# Nanobody variants against a TIGR02001 family outer membrane protein

The starting design was a 116-residue nanobody (VHH) that sat mainly on the loops of a TIGR02001 family outer membrane protein from Gammaproteobacteria. All structures and binding outcomes here were computed, and none was checked by experiment.

Target sequence: MAQEAAAPAEETTEAAAQEEAPAAEAAAEEEASSNLSWNLAVTSDYVFRGITQSNFKPALQGGLDYAFGDTGWYVGAWASNIDFNDGDGPDIELDTYVGYSADVAEDWNMDVHLVRYTYLGEQDVYGSIDYNELFVSATYAEMLTFTVAYANDYANLDFSSLYYNLGGTWDVGNDFALNAGVGRTNFSDDNGSYTDWNVGISRQFGPVNAALNYHDTNIEGDRVSDRVVLTLALGG

Starting nanobody: QLQLVESGGGLVQAGGSLRLSCTASGSVAVMGWFRQGPGKEREFVAYIGWNRGRTYYADSVKGRFTISRDNAKNTLYLQMNSLKSEDTAVYYCAAVEKYILWFDVWGKGTRVTVSS

Modelled complex:
């Protein structure tokens, strides 16, 4: 979920920004079938629902999206390097997804997508932690997005997760935008819950978006401490 | 704070068997075993899920080792059969706390030596 970086992929956390729409639209101009889009980013720390996925280290991220005409259906893939425990674990996350997005009323967009998280790396001794997650998002006026995400077998760990996020993005002039989000993760079978939140500012510098985001959670631990993240992104 | 204590290590002849135990101070979602042989990096051995008891094994031990757990006692077991000299290692119990994707709680280890 690049999402969570900000959108198409949106994702996840995102999960905030609309997703897909901006990146998909840019690539829709492209050619093959005029429906291909792409994104690239470098981030100082890949944070997913408040938790570092790269052990506070930089990550290179990128993805491709393909829209099936004006049907609302799309498929895509996204990847990032990761580091769960000082090189002890997989090195690459690859997300593949299929989704549907539609404007369902004045000022309202709905998106539903299913993501397959695949974890790759040289540590072939891992049992698979690959899993699926279903996302449903509603976006009001391109400013507020409410997302629910459900995984029936979170990270192949034999319990489910349910994630809620409310996020917002507000244009404040001169190519600046403010963003904020809050999310809640509930794990099944008394496996706990926690809250994450973020606030940040971004600016568009020609083709490059630069964002500075603060992330925190209400849990303690080295991988869940608060942090400031710089991300540079572009797409087409 | 969750703590894990391993026991059951020792010296055993090649071809023999040994059973390791690990007791957790509280309930955990996933528990597993890792090992570190002399001069080698720590490697995964096996893990087991709590709710449905799904098991996973490294290829090097599949068919010889069996992981199990007793949820009432918060105890994890590793039955090691047909032991080989390359199984000589310190064996670590590890657990996944609920919101982290990878094993983040570790015991201090118990030594297993397989002699030929």
């Amino acid at each position: 979920m690049a999402q969570e970086a900000a959108a198409p992929a949106e994702e996840t956390t995102e999960a905030a920004a609309q997703e897909e729409a901006p990146a998909a639209e840019a690539a829709a101009e492209e050619e093959a079938s005029s429906n291909l889009s792409w994104n690239l980013a470098v981030t100082s720390d890949y944070v997913f629902r408040g938790i570092t996925q790269s052990n506070f280290k930089p990550a290179l991220q990128g993805g491709l999206d393909y829209a099936f005409g004006d049907t609302g259906w799309y498929v895509g893939a996204w990847a990032s390097n990761i580091d769960f425990n000082d090189g002890d674990g997989p090195d690459i996350e690859l997300d593949t997804y299929v989704g549907y997005s539609a404007d369902v009323a004045e000022d309202w967009n709905m998106d539903v997508h299913l993501v397959r998280y695949t974890y790759l790396g040289e540590q072939d001794v891992y049992g698979s932690i690959d899993y699926n997650e279903l996302f449903v998002s509603a976006t009001y006026a391109e400013m507020l997005t409410f997302t629910v995400a459900y995984a029936n077998d979170y990270a192949n760990l034999d319990f489910s997760s349910l994630y809620y996020n409310l996020g917002g993005t507000w244009d404040v002039g001169n190519d600046f935008a403010l963003n904020a989000g809050v999310g809640r993760t509930n794990f099944s079978d008394d496996n706990g819950s926690y809250t994450d939140w973020n606030v940040g500012i971004s600016r568009q510098f020609g083709p490059v978006n630069a964002a500075l985001n603060y992330h925190d959670t209400n849990i303690e631990g080295d991988r869940v401490s608060d942090r400031v993240v710089l991300t540079l992104a572009l797409g087409g | 704070q969750l703590q894990l204590v391993e026991s059951g290590g020792g010296l055993v002849q090649a071809g023999g068997s040994l059973r390791l135990s690990c007791t957790a101070s509280g309930s955990v979602a996933v528990m597993g075993w890792f090992r570190q042989g002399p001069g080698k990096e720590r490697e995964f051995v096996a893990y087991i899920g709590w709710n449905r008891g799904r098991t996973y094994y490294a290829d090097s031990v599949k068919g010889r080792f069996t992981i199990s757990r007793d949820n009432a006692k918060n105890t994890l077991y590793l039955q090691m059969n047909s032991l080989k000299s390359e199984d000589t290692a310190v064996y670590y119990c590890a657990a996944v706390e609920k919101y982290i994707l990878w094993f983040d709680v570790w015991g201090k280890g118990t030594r297993v030596t397989v002699s030929s």

Numbering is sequential along each chain and follows no antibody scheme. In the binder's CDR1, A29 and V30 rested on target F159 and L157. CDR2 made polar contacts with target D153, N156, D158 and D189. In CDR3, Y99 lay against target F187, Y194 and I219, while binder L101 and W102 shared target F84. Framework residue F44 covered target V125 and Y126. Each candidate was made from the best design so far and compared with it.

## CDR2 and CDR3

Predicted annotation for N51Y/Y56M: affinity-neutral. In CDR2, N51 had hydrogen-bonded to target D189, and tyrosine kept the contact without the bond. Binder Y56 had lain against target G127 and hydrogen-bonded to N156, whereas methionine only grazed N156. Neither hydrogen bond appeared essential, and the starting design was kept.

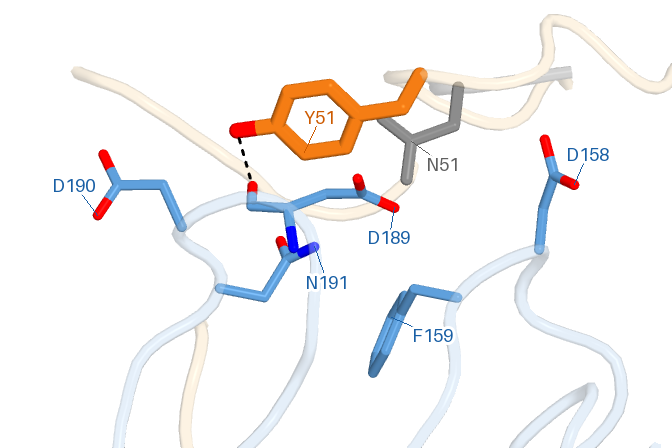
N51Y near target D158, D189 and N191, with the old side chain gray, the new one orange and target residues blue. Throughout, dashed lines are the polar contacts of just the one model drawn; the text goes by what most predictions agree on, which may be fewer bonds.

L101D/F103M was a predicted loss for binding. In CDR3, L101 had packed against target F84 and Y154, while binder F103 only brushed target N85. The candidate could not be placed reliably and was dropped. Burying a carboxylate between aromatic rings was a plausible cost, although the methionine may have contributed.

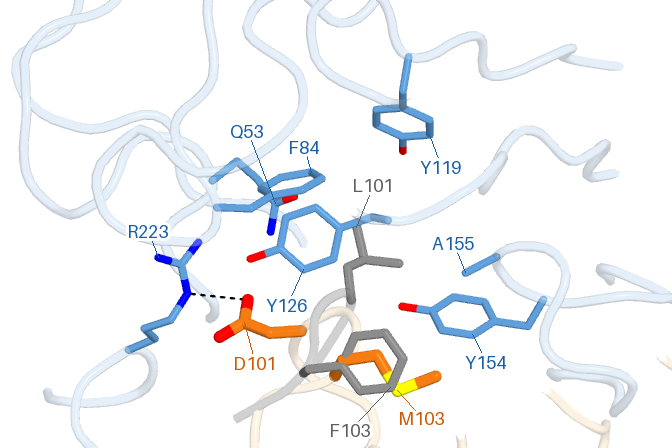
L101D/F103M with target F84, Y126, Y154 and R223.

Expected effect on affinity of N51R/R52G: none. Binder R52 had held target D158 through a salt bridge and hydrogen bonds, which glycine gave up. The new R51 leaned on target D158 and replaced the hydrogen bond to D189 with a salt bridge, and binder W50 also reached D189. Moving the positive charge one place along CDR2 seemed an even trade, and the pair was not kept.

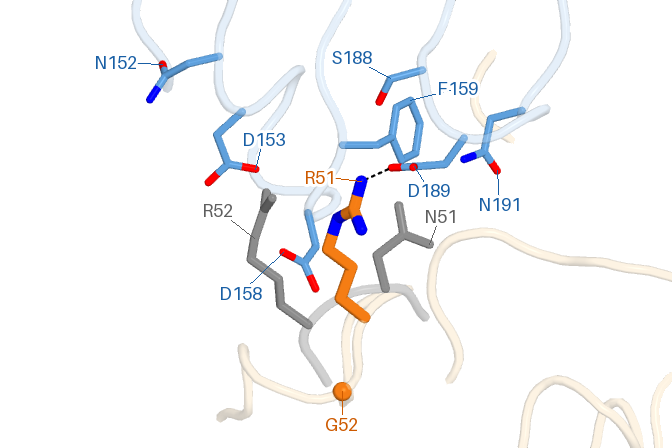
N51R/R52G beside target D153, D158 and D189.

K98Y/W102V was annotated as affinity-neutral in the prediction. Tyrosine kept the lysine's contact with target N191 and added G192, but valine scarcely reached target F84 and Y126, where the tryptophan had rested. Elsewhere, binder A29 met target N191, binder F34 met target V125, and binder Y99 exchanged target F187 for V224. These adjustments may have offset the missing ring. Neither mutation was carried forward.

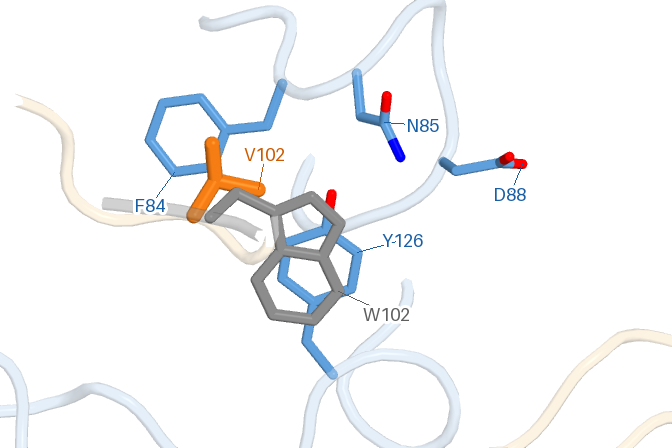
W102V with target F84, N85, D88 and Y126.

G49Y/F103Y was computed to be binding-neutral. Both positions had made only glancing contact. In a shifted pose, Y49 in CDR2 lay on target L157 and D158, and Y103 in CDR3 on target R223. Binder F34, Y47 and R52 gained packing, but binder V30 left target L157, binder F44 left target Y126, and binder N51 lost its hydrogen bond to target D189. Gains and losses apparently balanced, so the starting design stayed.

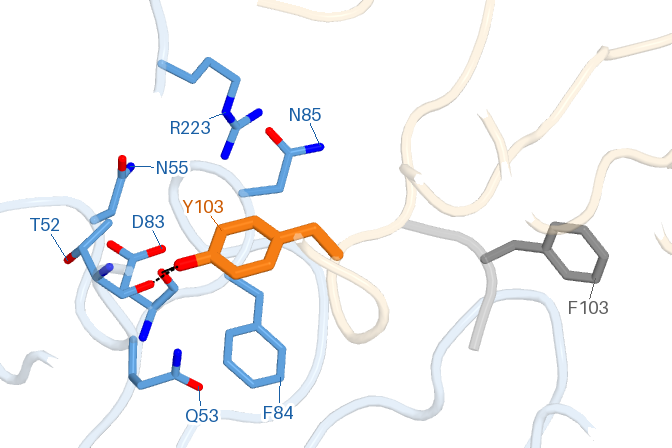
F103Y near target F84, N85 and R223, with the old binder laid onto the new pose.

## The target's L157–F159 loop and aromatic patches

Predicted effect on affinity of A29I/F103S: detrimental. Binder A29 had touched target F159, and binder F103 had sat just within reach of target N85. No dependable pose emerged, and the pair was set aside. The old contacts did not explain the result, though the phenylalanine may have helped support CDR3 itself.

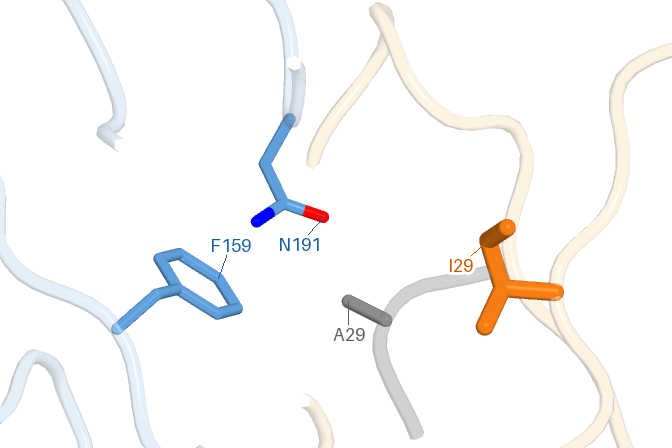
A29I beside target F159 and N191, with the variant laid onto the earlier design's pose.

Computed annotation for V30W/W102H: affinity-reducing. Binder V30 had rested on target L157, and binder W102 on target F84 and Y126. The candidate's placement was too uncertain to give new contacts. Tryptophan may have crowded CDR1, or the smaller, more polar histidine may have suited the aromatic patch poorly. Both mutations were dropped.

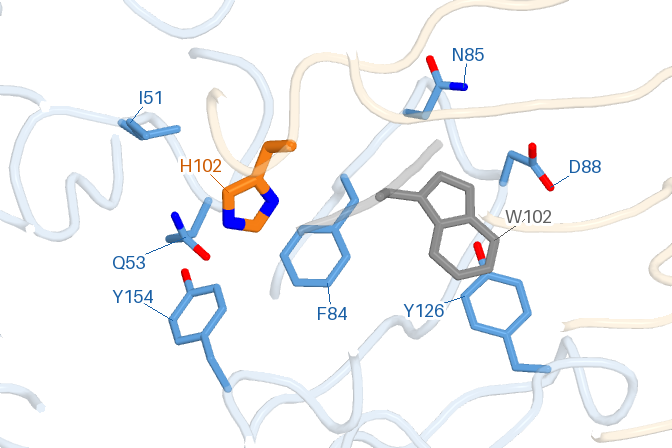
W102H near target F84, Y126 and Y154, with the variant laid onto the earlier design's pose.

R52L/W102M was modelled as a loss for binding. It removed both the CDR2 salt bridge to target D158 and the CDR3 ring lying on target F84 and Y126, and it yielded no trustworthy pose. Each residue had been replaced in an earlier neutral candidate, where other contacts appeared. Weakening both regions together may have been too much, and the pair was not kept.

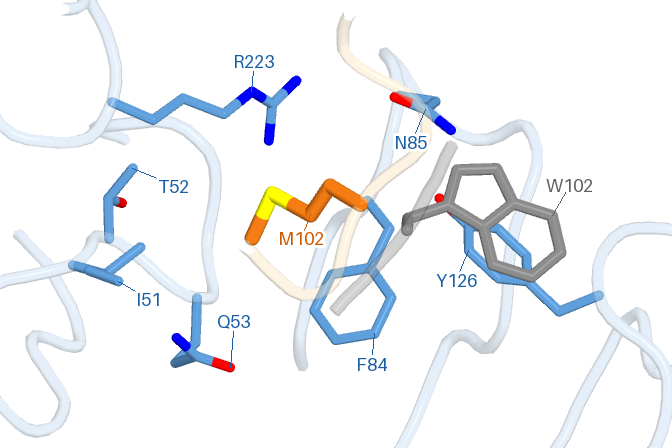
W102M with target F84, N85, Y126 and R223.

The expected effect of G53F/V96Q on affinity was detrimental. The backbone of binder G53 had hydrogen-bonded to target D158, and V96, near the base of CDR3, had lightly touched target L157. With no reliable complex, the cause remained open: phenylalanine could have strained CDR2, or glutamine could have disturbed nonpolar packing. The starting design remained the best so far.

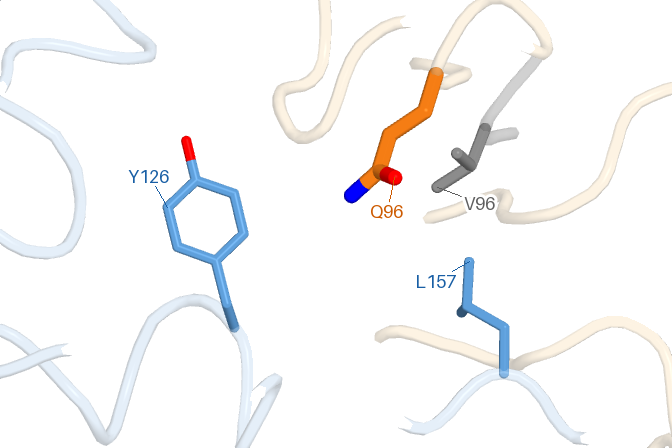
V96Q with target Y126 and L157.

Predicted annotation for G53L/L101V: affinity-neutral. Leucine at binder position 53 lost the backbone hydrogen bond to target D158. Valine at 101 kept target F84 and Y154 and added I129 and A155, suggesting that this pocket accepted other aliphatic side chains. The two changes may have cancelled or each mattered little, and neither was retained.

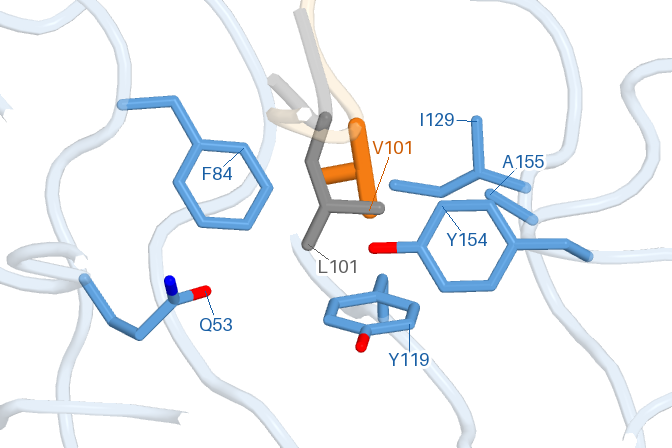
L101V among target F84, I129, Y154 and A155.

N51Y/Y99W was an expected loss for binding. Binder N51 had hydrogen-bonded to target D189, and binder Y99 had fitted against target F187, Y194 and I219. The candidate had no well-defined placement and was discarded. Because N51Y had been tolerated alongside Y56M, suspicion fell on the bulkier ring at 99, though it was not tested alone.

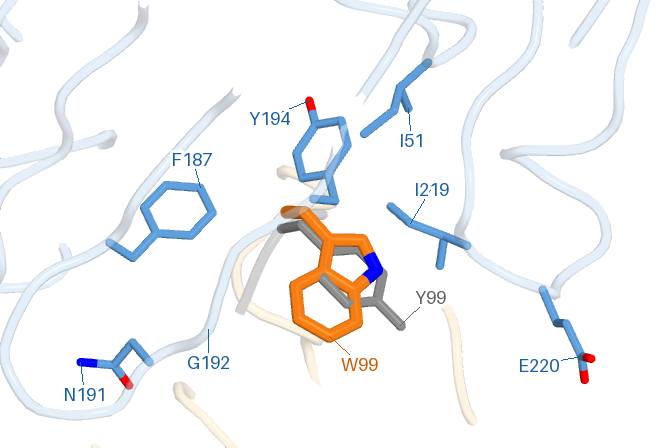
Y99W among target F187, Y194 and I219.

Predicted effect on affinity of A29F/L101I: beneficial. Where alanine had reached only target F159, binder F29 also covered target L157, F187 and N191. Binder I101 kept target F84 and Y154 and added Y119 and A155. Binder Y47 and F103 both settled against target Y126, and the F103 backbone hydrogen-bonded to target N85. Fuller hydrophobic packing was the likely reason, with neither mutation separable from the other. This became the best design so far.

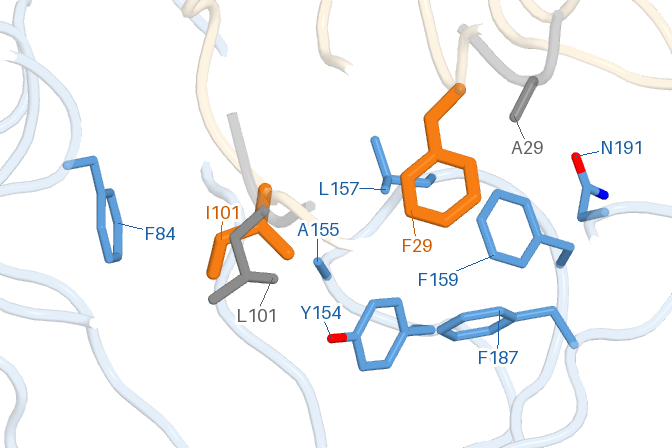
A29F/L101I with target F84, Y154, L157, F159 and F187.

## Around target N156, F187 and R223

R54S/F103Y was annotated as affinity-reducing in the model. In the A29F/L101I design, binder R54 had formed a salt bridge with target D153, hydrogen-bonded to N156 and leaned on D158. Binder F103 had engaged target N85 and Y126. The candidate could not be positioned with confidence and was dropped. Serine probably could not replace the arginine's reach and charge, but F103Y, tolerated earlier, now altered a more involved residue.

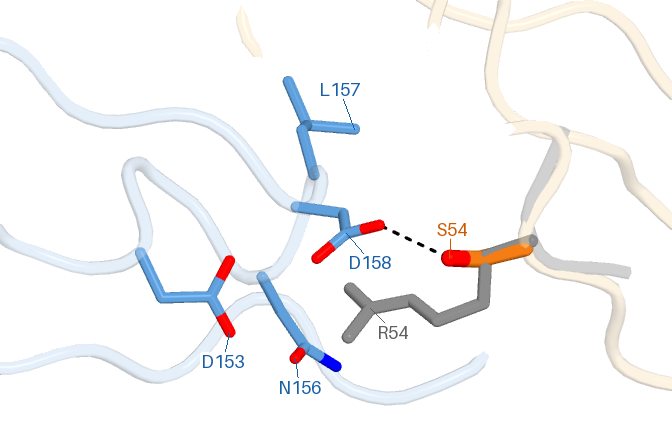
R54S beside target D153, N156, L157 and D158.

F29Q/Y99W was a computed loss for binding. Glutamine removed the ring spanning target L157, F159 and F187. Tryptophan replaced a tyrosine that had packed against target F187, Y194 and I219 and hydrogen-bonded to the S193 backbone. No credible pose resulted, and the pair was not kept. Both candidates containing Y99W had now fared worse, although the polar residue at 29 could also have explained this one.

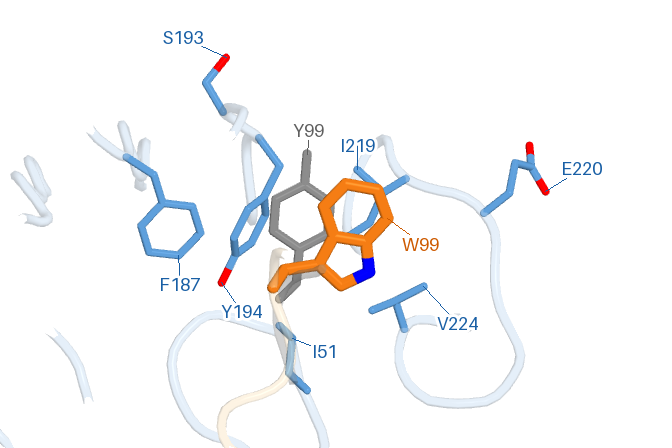
Y99W with target F187, S193, Y194 and I219.

Predicted effect on affinity of G49K: strongly beneficial. The CDR2 glycine had made no stable contact. Lysine lay along target L157 and D158, formed a salt bridge with D158 and hydrogen-bonded to the N156 backbone. Binder N51 moved its packing from target D189 to N191, and binder W102 gained target I129, while binder V30 lost target L157 and binder R54 lost its bridge to target D153. As a single mutation, G49K accounted for the large gain, probably because its long, positively charged side chain suited the acidic loop. It was carried forward.

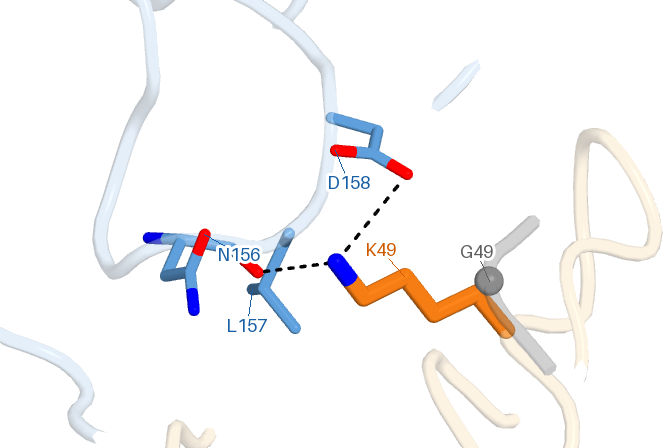
G49K beside target N156, L157 and D158.

Computed annotation for R52S/D104N: affinity-enhancing. Binder R52 had by then been paired with target D189, and serine instead sat against target D158 and hydrogen-bonded to it. In CDR3, D104 had formed a salt bridge with target R223, whereas asparagine only skimmed target F84, N85 and R223. Binder F103 also lost target Y126. The contacts did not readily explain why giving up these salt bridges helped, and neither mutation could be credited alone. Both were kept.

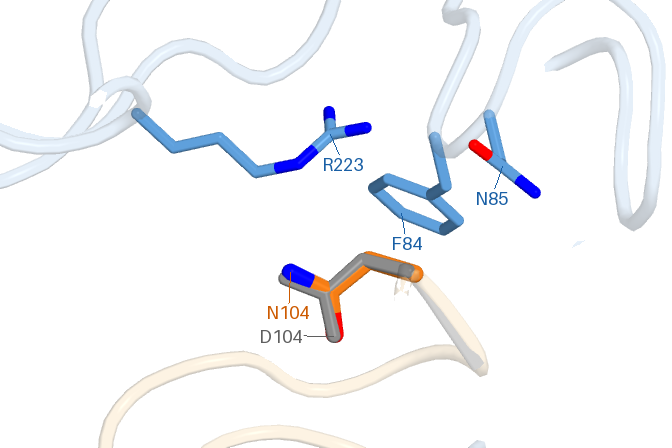
D104N with target F84, N85 and R223.

## The whole interface

The best design overall carried A29F/G49K/R52S/L101I/D104N. It ranked far above the start, and its interface was predicted with confidence.

Final nanobody: QLQLVESGGGLVQAGGSLRLSCTASGSVFVMGWFRQGPGKEREFVAYIKWNSGRTYYADSVKGRFTISRDNAKNTLYLQMNSLKSEDTAVYYCAAVEKYIIWFNVWGKGTRVTVSS

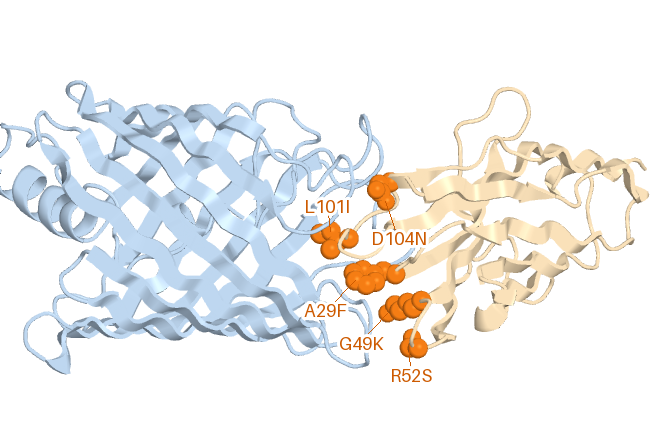
The final complex, with the target pale blue, the binder pale orange and side chains that differ from the start as orange spheres.

## What this target wants from a binder

The predictions favored positive charge and hydrogen-bond donors in CDR2, facing target N156 and D158. Lysine at binder position 49 had the clearest support, and in the final model binder S52 and R54 joined it around target D158. Placement seemed to matter more than total charge, since arginine at 52 was dispensable.

On the hydrophobic patches, the predictions favored an aromatic ring at binder 29 over target L157, F159 and F187, and tyrosine at binder 99 against target F187, Y194 and I219. A branched aliphatic residue at binder 101 suited the pocket around target F84 and Y154. Binder W102 spread across target F84, Y126 and I129, although valine was tolerated there alongside K98Y. From the framework, F34, F44 and Y47 surrounded target Y126, and binder R42 paired with target D88.

The predictions argued against aspartate at binder 101, glutamine at 29, tryptophan at 30 or 99, serine at 54, and weakening CDR2 and CDR3 contacts together. Each of these came from paired mutations with uncertain poses, so they are cautions rather than rules for single residues.